Changing a minibinder against a glyoxalase-family protein

A loop tyrosine, flanked by an aspartate and a glycine, marks one edge of this binding site, which continues across strands bearing both hydrophobic side chains and arginines. The target is a glyoxalase/fosfomycin resistance/dioxygenase domain-containing protein from Pseudonocardiaceae, and the binder is a 65-residue helical miniprotein. All structures and shifts in binding described here come from computation, and none has been checked by experiment.

Target sequence: MTVVTIPILPSPDLDATARFYATLGFTTQERHPEYLLASRPDGAELHFYEQEKVDPKTDAGGCYLRFTSATEARSLHETWSALSLDGARLDAPVETDYGLLEFALVDPHGNLVRVGGFLGH

Starting binder: SKKTWEEEVEELLERAKKNYEKGNLEIAAIYGMIAGFIELMKDNPKFRALLAEELKEVEKLDAQQ

Predicted starting complex, target first:
């Protein structure tokens, strides 16, 4: 068993967060009074804690999901881009000059979920 | 003089590129990650403080290479 690091992000409405991340393919049924666990079949895990006020400009959190390859990251982008992501922003992928394909998702509460994968795989 | 966030991003992206060219793929990825978060979260002071700590750590790794 290796160490697993799990981002913990703020949410002012864990039920709304659970519904949003379910549309992205997370399993979000493990919901506690002030805490939400979200996981995906590819192994990504995000947790959320209840915070009464989350100013999306100043209070939101962020995380970075890095796949081994750009192919995996691009496949995820294609899946998410086909969805209706009300209240969120999904940016186009960029092939960087530092060896990664990257894109960003901003959830409805302002949390920044960045995704990357190494080019050349 | 004080660096703007634009100048900081540009410097970190240059470090990312140089590390990528040297084959230091993880260090390149970390610099790129930090630069991107500075740009996307420039109005979030708590998050900026966390990025400053990450930058200190990657600079140690970079100096050891």

Every change is in the binder, and each mutant is built on, and compared with, the best design so far.

1. F37L+N44V+K46H is worth a look, because it is predicted to impair binding. Originally, F37 on helix 2 lies against target G62, C63, Y64, L112 and R114, while loop residue N44 touches target T58 and hydrogen-bonds to the A60 backbone. K46 has no steady partner. The mutant cannot be placed reliably, perhaps because leucine covers less surface and valine's side chain cannot hydrogen-bond.

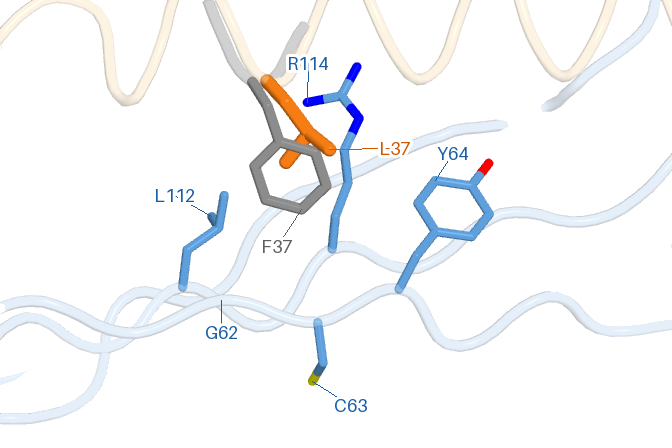
F37L beside target G62, C63, Y64, L112 and R114, with the old side chain gray, the new one orange and target residues blue. The close-ups each come from a single predicted structure, whose polar contacts are dashed; the description keeps to bonds found in a majority of the models.

2. For K17E+N44G+K46R, the computed binding is weaker. K17 on helix 1 rests against target D97, where glutamate would bring like charges together, and glycine removes the N44 side chain. Either could matter, but the mutant's position on the target is uncertain.

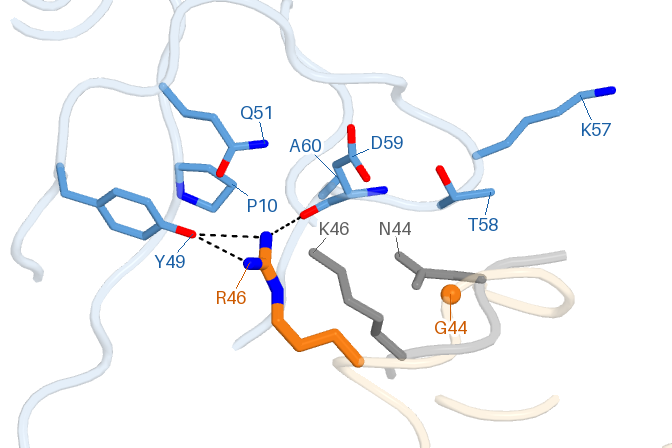
N44G and K46R with target residues including K57, T58, D59 and A60.

3. The mutant L25M+E26M+N44D has lower predicted affinity and no dependable binding mode. L25 only grazes target F118, but E26 forms a salt bridge with target R66 that methionine cannot keep. Aspartate at 44 also lacks the amide hydrogen-bond donor of asparagine.

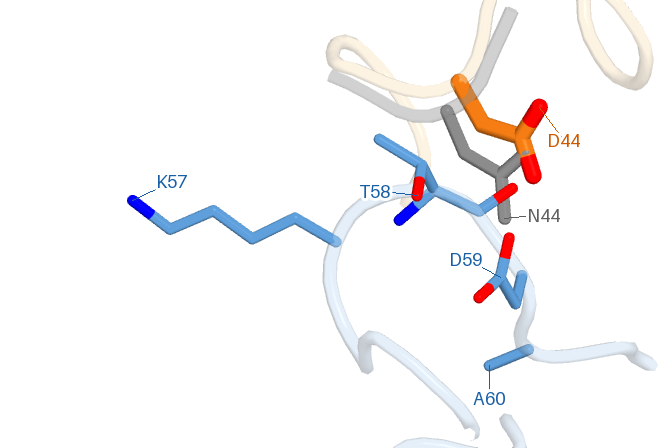
N44D near target K57, T58, D59 and A60.

4. After L13V+A16K, predicted affinity is reduced. Both helix 1 residues originally sit against target Y98. Valine shortens one contact surface while lysine puts a long, charged chain beside the ring, which may explain why the model finds no clear fit.

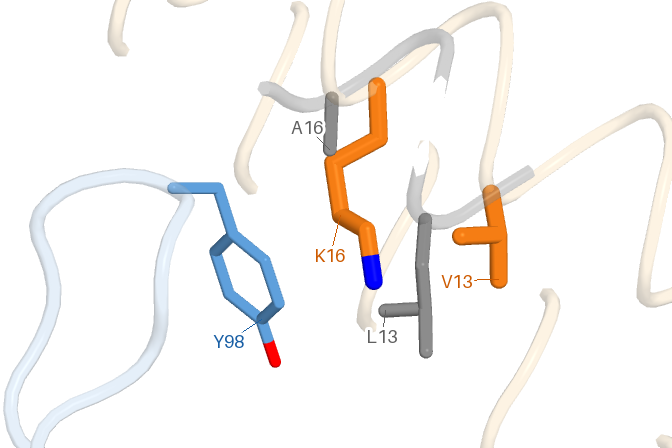
L13V and A16K beside target Y98.

5. G32A+F37N deserves a look, because it weakens modelled binding. G32 lightly brushes target Y98 and R114, so a methyl group might crowd them, and asparagine is a small, polar substitute for the F37 ring. No reliable complex emerges, and the starting design remains in place.

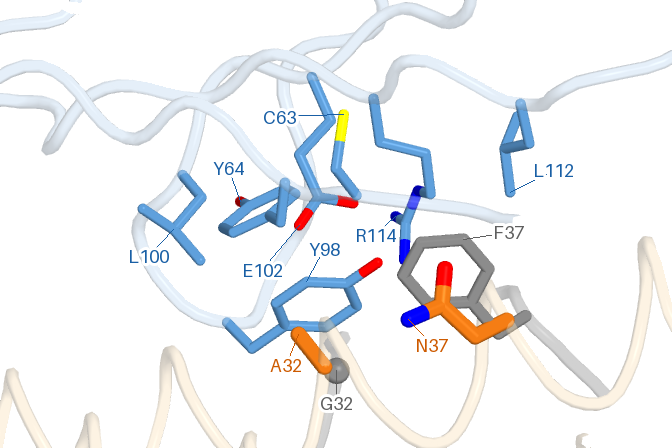
G32A and F37N among target residues including Y64, Y98, L112 and R114.

6. For I30E+L40Y, the computed binding is much tighter. On helix 2, I30 has no steady contact, whereas E30 forms a salt bridge with target R66. Y40 keeps the leucine's contact with target L112, reaches A104 and hydrogen-bonds to D91. Both add complementary chemistry, though their shares cannot be separated, and both are carried forward.

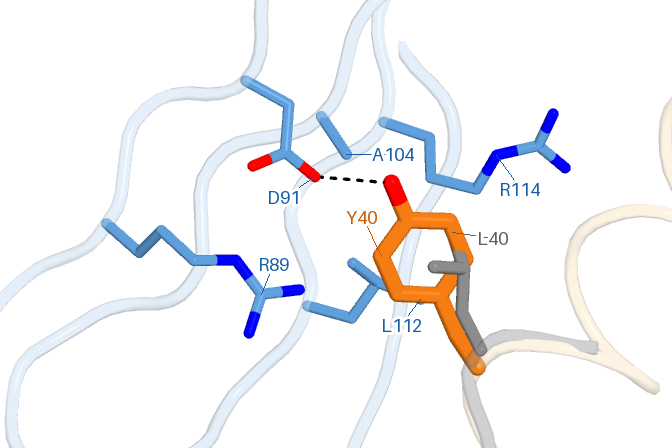
L40Y with target R89, D91, A104, L112 and R114.

7. The mutant D43E has lower predicted affinity. Either acid at this loop position only skims target K57 and T58, and binder M41 picks up a contact with target G61. These contacts do not explain the loss, and D43 stays.

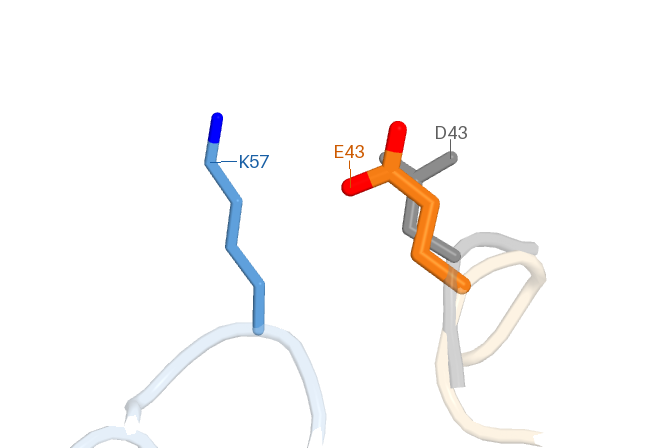
D43E near target K57.

8. After E6K, predicted affinity is essentially unchanged. Neither side chain at this helix 1 position steadily touches the target, which probably explains why reversing the charge matters so little. The change is not kept.

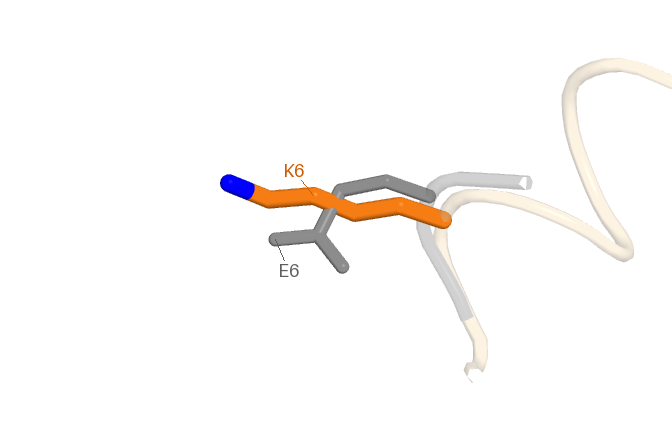
E6K, with no target residue close enough to be drawn.

9. A16I+G32V+F47Y merits a look, because it is predicted to impair binding severely. A16 and G32 are small residues next to target Y98, and F47 on helix 3 lies on target G62. All three grow, so crowding is a plausible cause, although the complex is too uncertain to locate a clash.

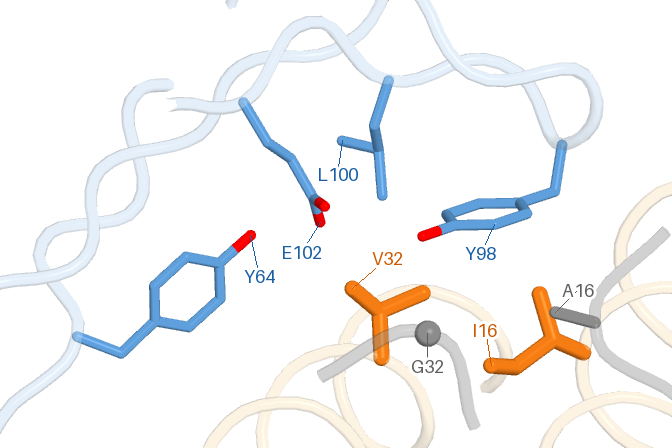
A16I and G32V near target Y64, Y98, L100 and E102.

10. For F47M, the computed binding is tighter. The phenylalanine contacts target G62, while the methionine settles on G61, and binder M41 gains contact with target A60. A flexible chain may follow this glycine-rich surface better than a rigid ring does. M47 is carried forward.

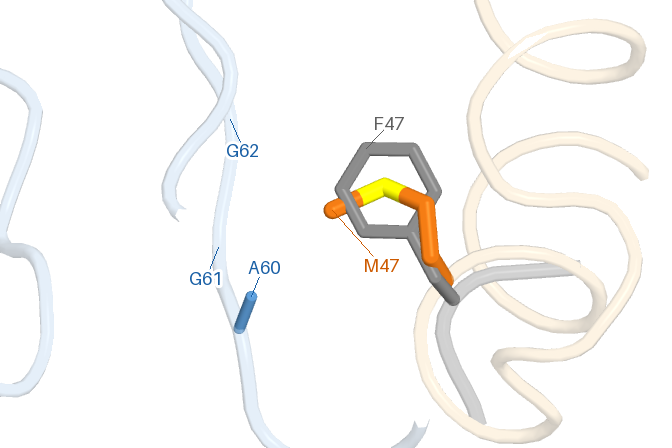
F47M against target A60, G61 and G62.

11. The mutant Y40M+L50K has higher predicted affinity. M40 gives up the hydrogen bond to target D91, keeps A104 and L112, and adds contact with R114. Position 50 on helix 3 has no steady partner before or after, so any effect from it is probably indirect. Both changes are kept.

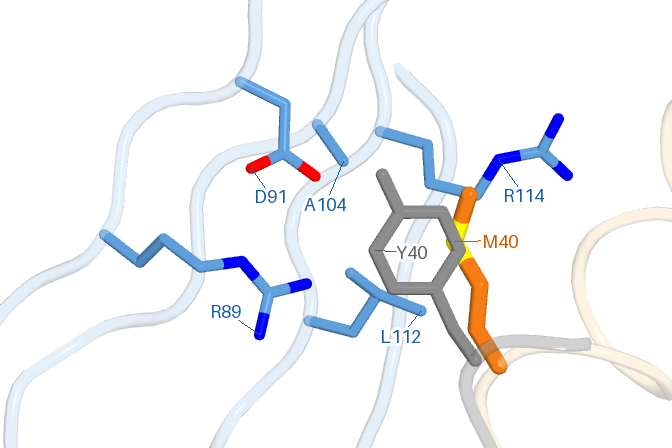
Y40M with target R89, D91, A104, L112 and R114.

12. After A16F+M40F, predicted affinity is greatly reduced, and the binder has no trustworthy placement. A16 sits against target Y98, and M40 against A104, L112 and R114. Since an aromatic ring has already fitted at 40, crowding at 16 is the likelier cause, though neither change is tested alone.

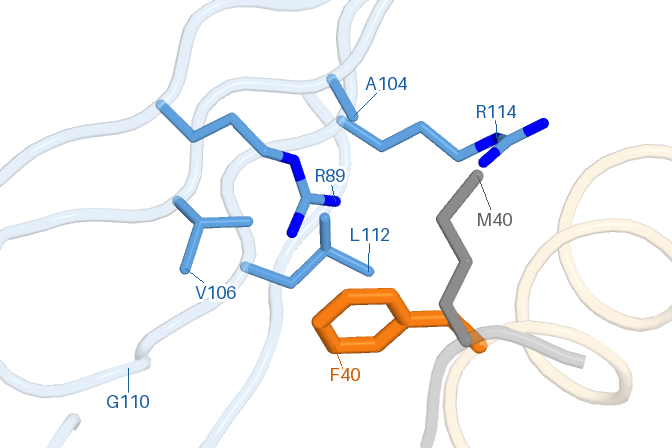
M40F among target residues including A104, V106, L112 and R114.

13. Y20E+E26A is worth a look, because it sharply weakens modelled binding. Y20 on helix 1 covers target Y98 and G99, whereas E26 by now has no steady contact. The mutant's binding mode is unresolved, but trading that ring for an acid near target D97 seems the more probable cause.

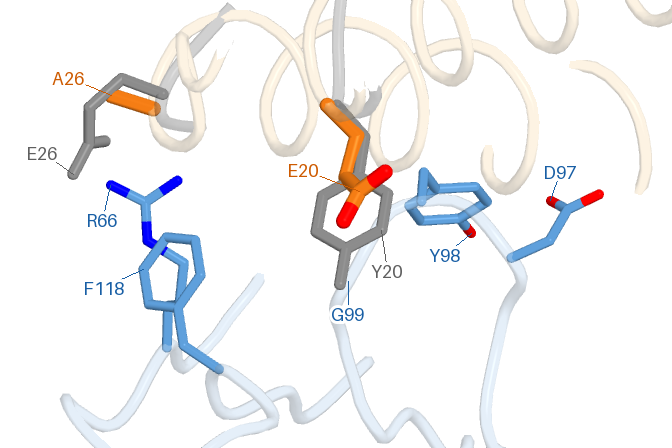
Y20E and E26A with target R66, D97, Y98, G99 and F118.

14. For M40Y, the computed binding is weaker. Tyrosine regains the hydrogen bond to target D91, keeps A104 and L112, and adds V106, but loses R114. This isolated change favors methionine in the present background, showing that an extra hydrogen bond need not help. M40 stays.

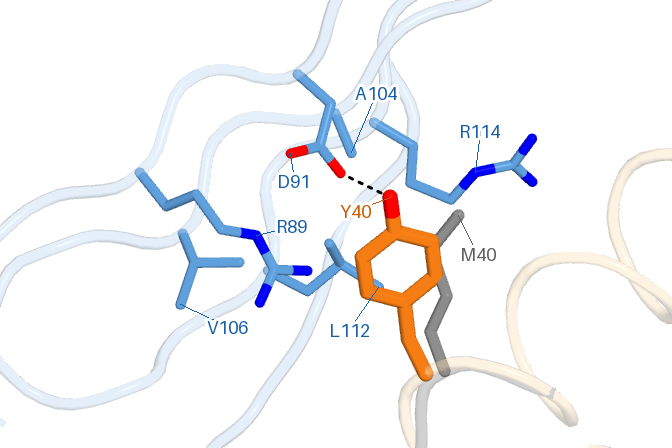
M40Y with target R89, D91, A104, V106, L112 and R114.

15. The mutant M40Y+K42P+D43E has higher predicted affinity. Y40 again trades target R114 for D91. E43 keeps the salt bridge that D43 now makes with target K57, and position 42 has no steady contact as lysine or proline. Binder P45 newly touches target T58. M40Y alone has just lowered predicted affinity, as D43E did in an earlier background, so the gain may come from proline stiffening the loop or from the changes cooperating. All three are carried forward.

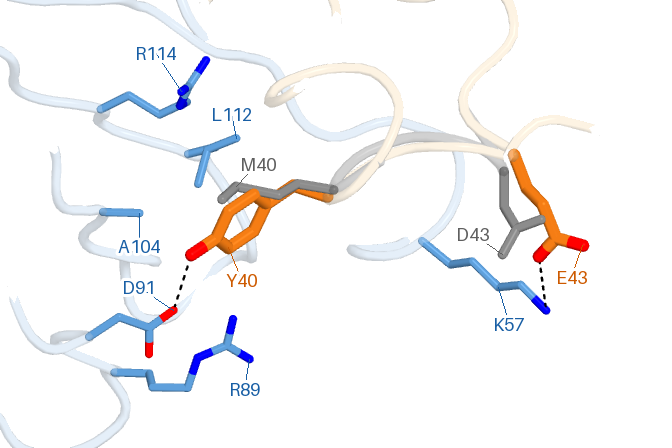
M40Y and D43E with target residues including K57, D91, A104 and L112.

16. After Y40V+M47G, predicted affinity is greatly reduced. V40 retains target L112 but loses A104 and D91, and G47 loses the contact that methionine now makes with target G62. Binder M41 also leaves target A60 and G61, and the backbone hydrogen bond between binder M33 and target R114 disappears. Shrinking both side chains appears to loosen the surrounding interface.

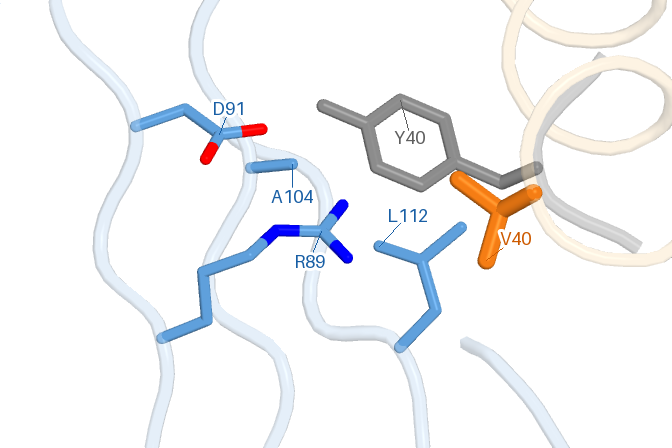
Y40V with target R89, D91, A104 and L112.

The best design overall is mutant 15, which differs from the start by I30E+L40Y+K42P+D43E+F47M+L50K. Its interface is modelled with confidence, and its predicted binding is far stronger than the starting design's.

Final binder: SKKTWEEEVEELLERAKKNYEKGNLEIAAEYGMIAGFIEYMPENPKMRAKLAEELKEVEKLDAQQ

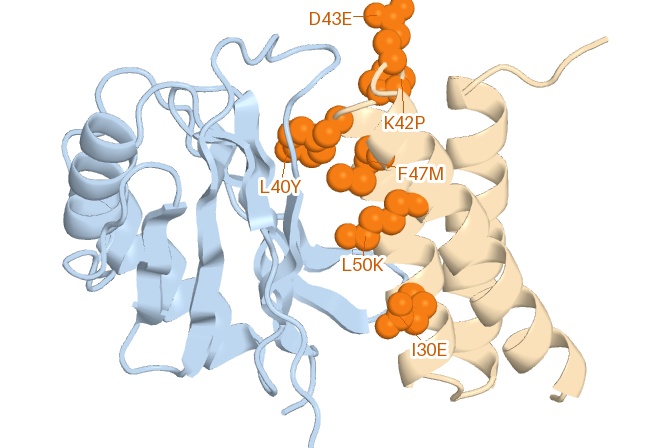
The final complex, with the target pale blue, the binder pale orange and side chains that differ from the start as orange spheres.

For this target, the predictions favor a hydrophobic center on helix 2, with binder F37 spanning target G62, C63, Y64, L112 and R114, M33 on Y64, and A29 on F118. On helix 1, they favor L13, a small A16 and an aromatic Y20 around target Y98, with K17 beside D97. Binder position 40 suits a sizeable side chain that reaches target A104 and L112, either methionine or tyrosine depending on the nearby loop, and position 47 suits a flexible methionine over target G61 and G62. The polar contacts of the best design pair binder E30 with target R66, E43 with K57, and N44 with the A60 backbone.

The predictions disfavor mutants that enlarge binder positions 16 or 32, replace Y20, F37 or N44, or shrink 40 and 47 together. Each of these warnings comes from combined changes, so the cost of any single one remains uncertain.